Scientist: How does a small helical binder grip a site made mostly of loops, where prolines and backbone groups lie among charged side chains? The target is a putative monooxygenase, and the binder has 78 residues.

The target sequence is MTTQFPRIVHVDDAEPNRRRGGDLRAMLTPTAVGATSGFMGLAIVQPGERIGEHYHPYSEEFVYVVCGDLEVDLDGVPHALGPDQGLMIPVDMRHRFRNVGRTEARMVFHLGPLAPRPDLGHVDTEETPRALPPEHAEVTS

The starting binder is MSPRVRRAVRRLLIRILKRLLRRLSPYRPQFADPAAVQRLLESLTDEQLENALDYLTMVFGVPTGIWDEVAEAARRAA

Here is the predicted structure of the unmutated complex.
Amino acid sequence: MTTQFPRIVHVDDAEPNRRRGGDLRAMLTPTAVGATSGFMGLAIVQPGERIGEHYHPYSEEFVYVVCGDLEVDLDGVPHALGPDQGLMIPVDMRHRFRNVGRTEARMVFHLGPLAPRPDLGHVDTEETPRALPPEHAEVTS
Amino acid sequence: MSPRVRRAVRRLLIRILKRLLRRLSPYRPQFADPAAVQRLLESLTDEQLENALDYLTMVFGVPTGIWDEVAEAARRAA
């Protein structure tokens, strides 16, 4: 432990992460607060944005919607997910969050247990712009 | 992406991931052995390495600007 008392973290202290879509703020992490069992943060999703489809090979994902109107696609099947609703997404279940409303959506997310290896943490199942460009050779004549 | 660019990007990804896992090792002791970490990372595909970096940037809350280093390496190797 790097501190005698628990550290309180404001969402503005977390760095925005937009690589998965939306604005993901990991706030309560091993390096930030000495967490050992998982990590937690806030997803901020503007109208029409999405958090791209992915799954977690080791961790369960718990979500709670603070505000906004989302749909969550679970193994490709859409479900409405709105304010004051919570959901647990099992290991290996593909999921995508889409803001289908007209206002900003905010959703708390928590993943646990922490993956024992980083390659067991997160697997994208749709193409995202955060990856290197696709091979160009396939598109010529 | 050319094979040369792929190899350059892969080497950088492994170097970055080693650095991040070393910083995580006080919280996750399984990452304390550099040789074991190197063997793990070398066993992963390029896609798995990218997913691993994504996961660690979330766990550390590291700015997504680290991906600019990856993009620059790809340009230099091209």

Colleague: It has to match both the nonpolar surfaces and the polar groups between them. Every structure and binding outcome here is computed rather than measured.

Scientist: Is binding impaired by Tyr55Asn, in the binder's third helix?

Colleague: Yes, it is predicted to be impaired. Tyrosine lies against target Ala115, Pro118 and Gly121 and hydrogen-bonds to the Ala115 backbone. Asparagine bonds instead to target Arg20 and the backbones of Pro118 and His122, which apparently cannot make up for losing the ring.

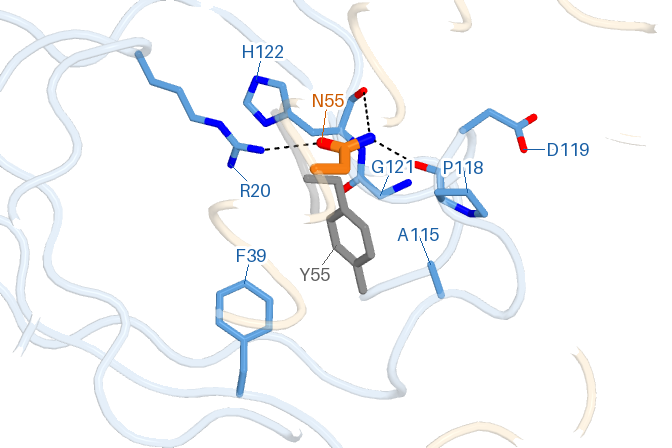
Tyr55Asn is shown near target Arg20, Ala115, Pro118 and His122, with the old side chain gray, the new one orange and target residues blue. Only one of the repeated predictions is pictured each time, with dashes for its possible hydrogen bonds; the text follows the consensus of the predictions, so the two can differ.

Scientist: Would Pro63His, in the loop before helix 4, be a step backward?

Colleague: No, the prediction is more like standing still. Proline only grazes target Glu15, whereas histidine lies along Glu15, Pro16 and Asn17 and adds hydrogen bonds. Losses elsewhere, including the bond from binder Gln30 to target Pro116, may offset that. Proline stays.

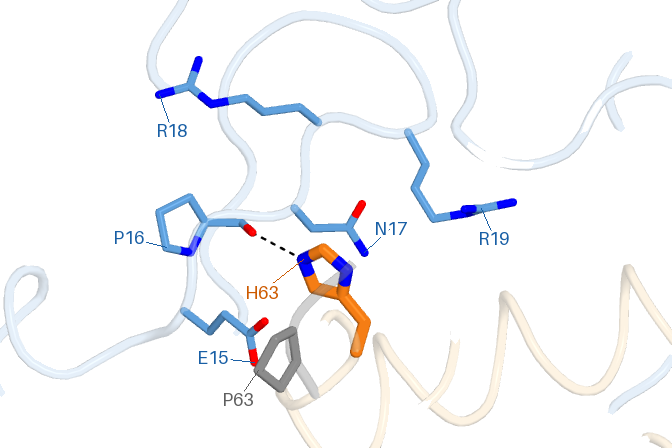
Pro63His is shown beside target Glu15, Pro16 and Asn17.

Scientist: Does the Trp67Arg mutant retain less affinity than the template, our best design so far?

Colleague: Yes, it retains less predicted affinity. In helix 4, tryptophan rests against target Arg19. Arginine keeps that contact but puts two positive charges together, a likely penalty.

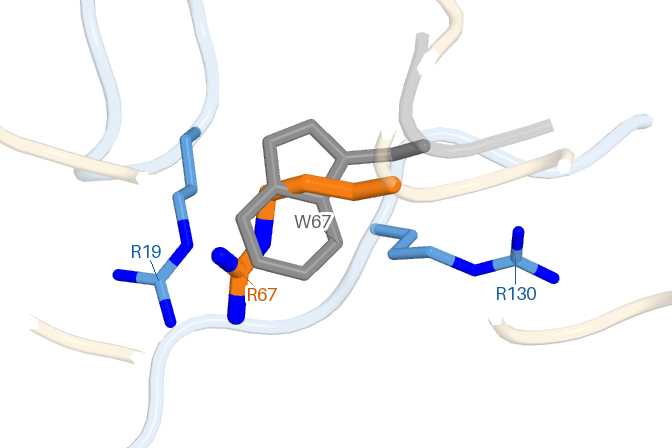
Trp67Arg is shown with target Arg19 and Arg130.

Scientist: Is Glu47Ile, in helix 3, bad news for binding?

Colleague: No, the computed news is neutral. Glutamate hardly reaches target Asp124, and isoleucine finds no lasting partner, so little seems at stake here. The template is unchanged.

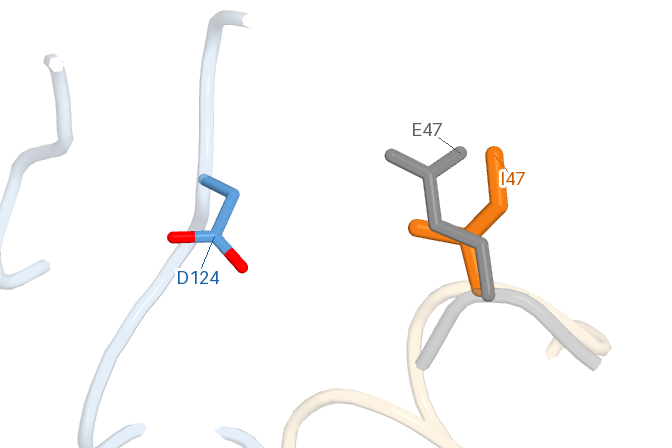
Glu47Ile is shown with target Asp124.

Scientist: Should I expect Arg28Gln, in the loop after helix 1, to boost binding?

Colleague: Yes, a boost is predicted, and this mutant becomes the template. Both residues touch target Leu114 and hydrogen-bond to the Ala115 backbone, so those contacts don't explain the gain. Perhaps a shorter, neutral side chain does the same job at a lower cost in lost hydration and flexibility.

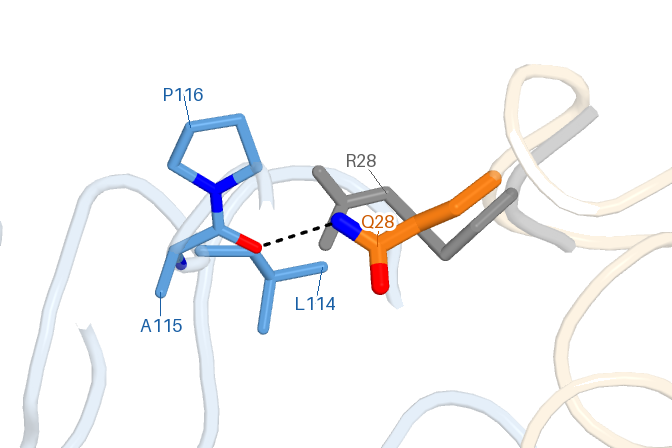
Arg28Gln is shown beside target Leu114, Ala115 and Pro116.

Scientist: Does Tyr55Leu render the binder less effective?

Colleague: Yes, far less effective in the prediction. In this template, tyrosine fits among target Phe39, Ala115, Pro118, Gly121 and His122. With leucine, no reliable bound arrangement emerges, suggesting that hydrophobicity alone is insufficient.

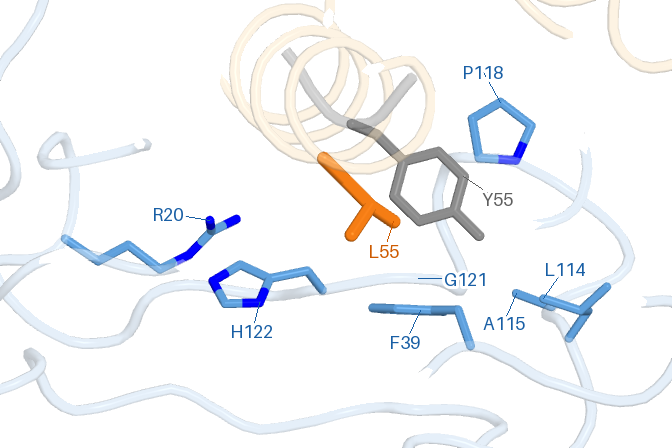
Tyr55Leu is shown with target Phe39, Ala115, Pro118 and His122.

Scientist: Is binding impaired by Tyr55Val?

Colleague: Yes, predicted binding is severely impaired. The binder cannot be placed with confidence, so its new contacts are unknown. Short, branched valine probably cannot span the space from target Phe39 to Pro118 as tyrosine does.

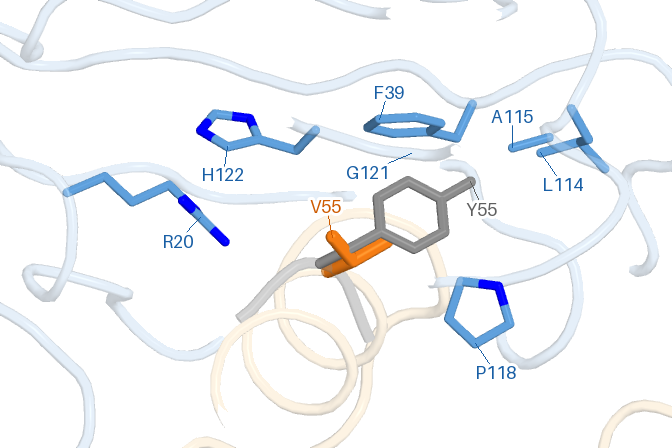
Tyr55Val is shown with target Phe39, Pro118 and Gly121.

Scientist: Would Leu24Val, in the binder's first helix, be a step backward?

Colleague: Yes, modelled binding worsens. Leucine reaches target Pro30, while valine, one carbon shorter, makes no stable contact. Binder Tyr55 also loses touch with target Phe39. Reaching the nonpolar proline ring seems to matter.

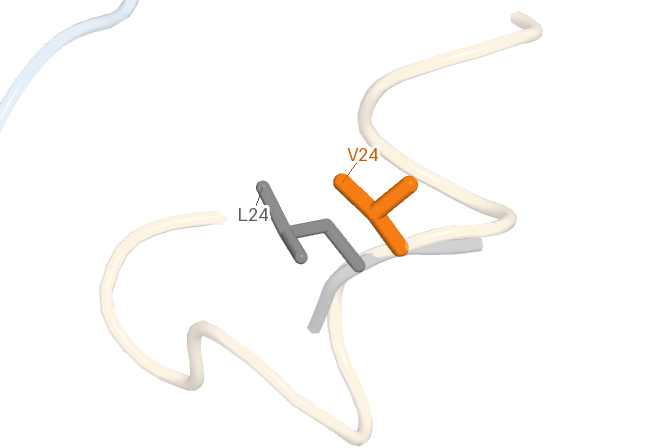
Leu24Val is shown with the old binder laid onto the new pose and no target residue near enough to draw.

Scientist: Does the Phe60Val mutant, changed in helix 3, retain less affinity than the template?

Colleague: No, it is predicted to hold more, making Arg28Gln + Phe60Val the template. Phenylalanine leans on target Thr31, whereas valine hydrogen-bonds to it through its own backbone, and binder Pro63 now meets target Glu15. The smaller side chain may let the main chain settle against the target.

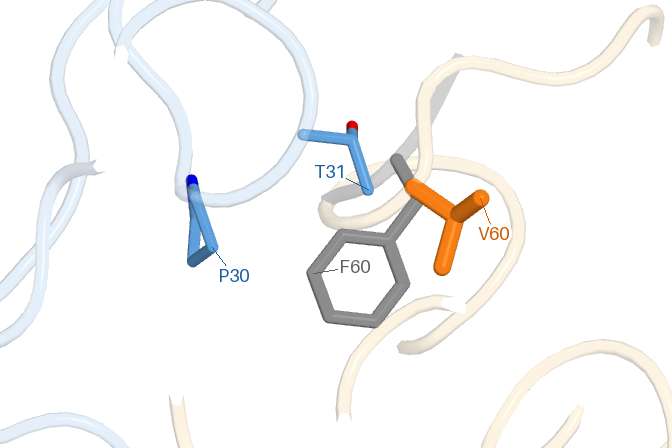
Phe60Val is shown beside target Pro30 and Thr31.

Scientist: Is Tyr55Ala bad news for binding?

Colleague: Yes, computed binding suffers greatly. A methyl group can supply neither tyrosine's broad packing nor its hydrogen bond to target Ala115. That probably leaves a gap, though there is no trustworthy bound structure to inspect.

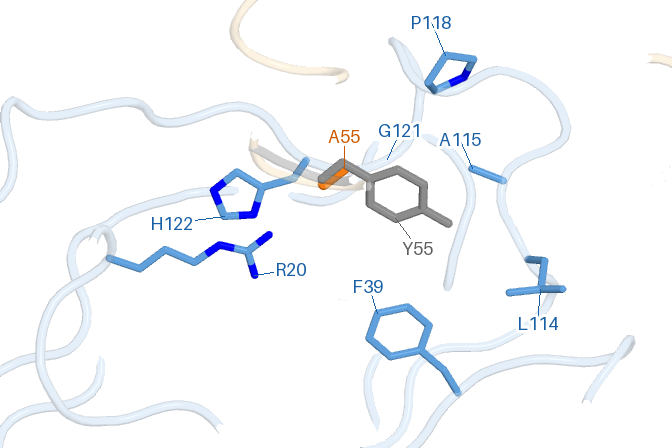
Tyr55Ala is laid onto the earlier design's pose, near target Phe39, Ala115 and Pro118.

Scientist: Should I expect Met58Phe, in helix 3, to boost binding?

Colleague: No, expect essentially no change. Methionine already covers target Asn17, Leu24 and Ala26. Phenylalanine keeps these and adds Arg20 and Phe39, so the patch seems to accept either hydrophobic shape without rewarding the extra contact. Methionine stays.

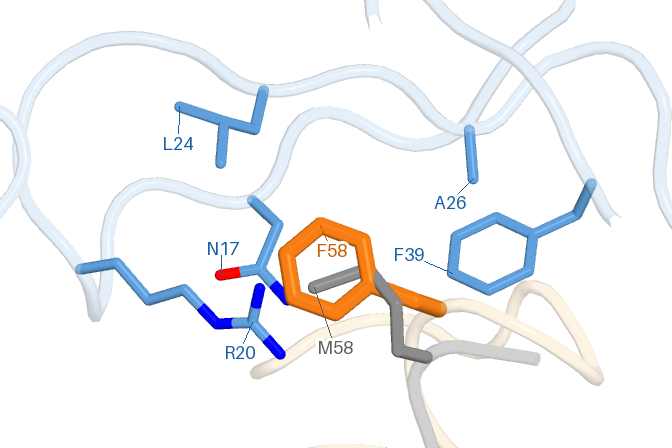
Met58Phe is shown with target Asn17, Arg20, Leu24, Ala26 and Phe39.

Scientist: Does Val59Tyr, one residue along, render the binder less effective?

Colleague: Yes, it is modelled as much less effective. Either side chain contacts target Pro30 and Phe39, but the mutant loses the hydrogen bonds from binder Tyr55 to target Ala115 and from binder Asp54 to target His122. Asp54 gains a salt bridge with target Arg19, evidently too little to compensate. The bulky ring may disturb its neighbours' fit.

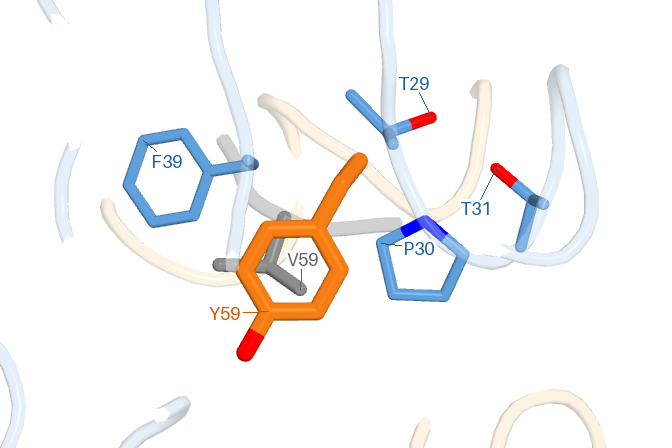
Val59Tyr is shown with target Thr29, Pro30, Thr31 and Phe39.

Scientist: Is binding impaired by Arg23Lys, in helix 1?

Colleague: No, it is predicted to be preserved. Both residues are positive and only brush target Thr31, so the interface probably senses little difference. The template keeps arginine.

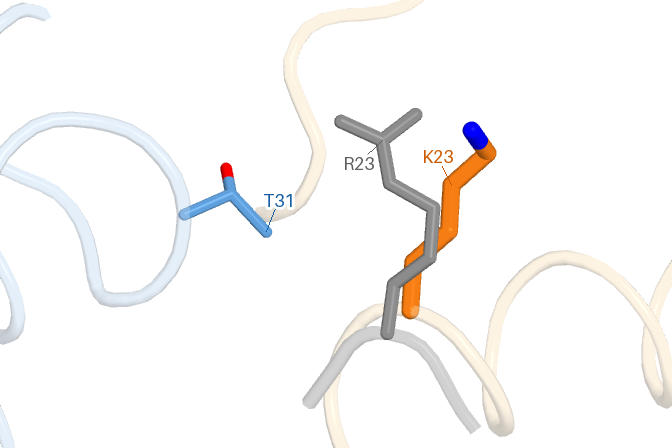
Arg23Lys is shown near target Thr31.

Scientist: Would Leu24Lys be a step backward for this binder?

Colleague: Yes, predicted binding worsens sharply. Lysine gives up leucine's contact with target Pro30 and scarcely reaches Thr31. The binder shifts: its Tyr27 leaves target Pro30 and Gly34 for Ala115 and Pro116, and its Gln28 comes off target Leu114. Taken with valine, this suggests that the position needs both reach and a nonpolar tip.

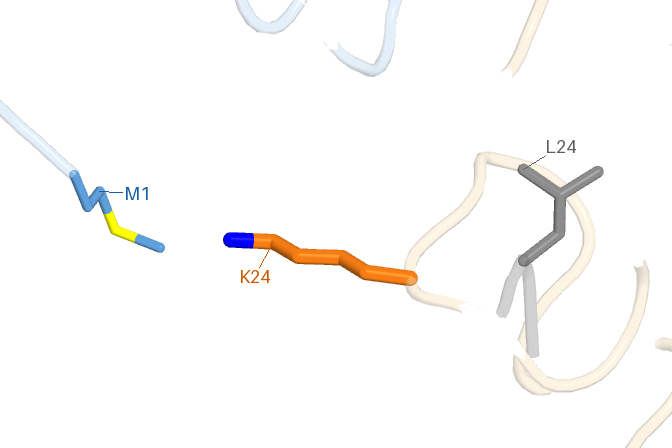
Leu24Lys is shown with target Met1, the old binder laid onto the new pose.

Scientist: Does the Gln30Phe mutant, altered in the loop after helix 1, retain less affinity?

Colleague: Yes, its computed affinity is lower. Glutamine hydrogen-bonds to the backbone of target Pro116. A phenyl ring cannot do that and finds no steady contact in exchange, while neighbouring binder Phe31 loses its contact with target Arg117.

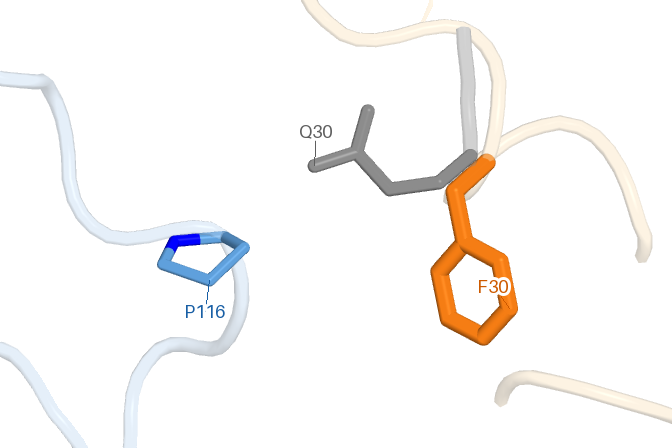
Gln30Phe is shown near target Pro116.

Scientist: Is Tyr55Phe bad news for binding?

Colleague: Yes, predicted binding suffers badly. The ring touches the same target residues, but without the hydroxyl, the bond to the Ala115 backbone disappears. A polar anchor therefore seems important, which could also explain why asparagine, with hydrogen bonds of its own, costs less than the nonpolar replacements, albeit on an earlier template.

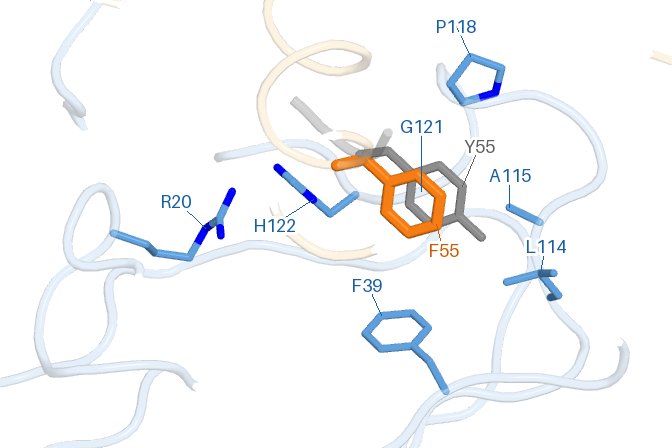
Tyr55Phe is shown among target Phe39, Ala115, Pro118, Gly121 and His122.

Scientist: Should I expect Gln28Phe to boost binding?

Colleague: No, expect a steep decline. Phenylalanine still touches target Leu114 and adds Pro30, but forfeits the hydrogen bond to Ala115 that both glutamine and arginine make. Binder Phe31 also parts from target Arg117. Added packing appears a poor substitute for that bond.

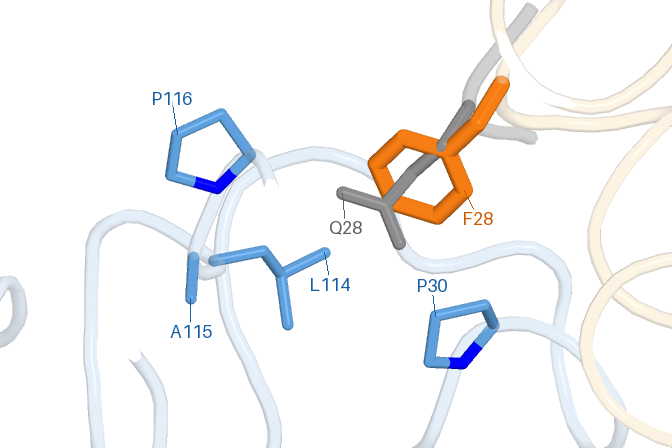
Gln28Phe is shown with target Pro30, Leu114, Ala115 and Pro116.

Scientist: Which design comes out best overall?

Colleague: The one carrying Arg28Gln + Phe60Val, which is predicted to bind far better than the start.

Its sequence is MSPRVRRAVRRLLIRILKRLLRRLSPYQPQFADPAAVQRLLESLTDEQLENALDYLTMVVGVPTGIWDEVAEAARRAA

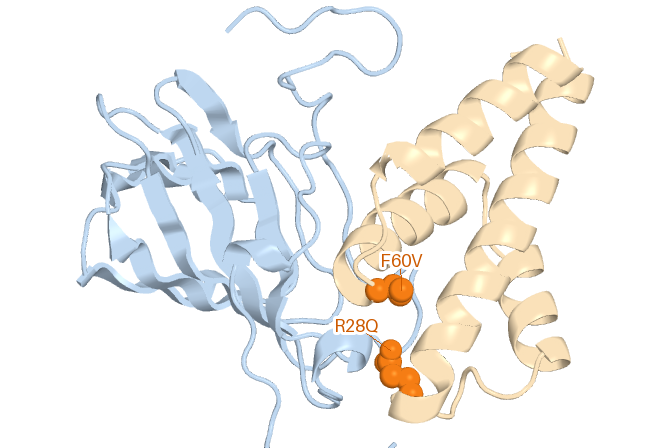
The final complex is shown with the target pale blue, the binder pale orange and the Arg28Gln + Phe60Val side chains as orange spheres.

Scientist: So what does this target want from a binder?

Colleague: The predictions favor hydrogen bonds to the backbone of target Ala115 and Pro116, surrounded by close packing. On the binder, that means tyrosine at 55, with both ring and hydroxyl, and glutamines at 28 and 30. Against target Pro30 and Thr31, they favor binder Leu24 and compact valines at 59 and 60. Facing target Arg19, tryptophan is preferred to arginine at 67. Binder position 58 accepts methionine or phenylalanine, while 23, 47 and 63 tolerate the mutations tried.

They argue against trading those hydrogen bonds for nonpolar rings, crowding position 59, shortening or charging binder Leu24, and placing a positive charge beside target Arg19.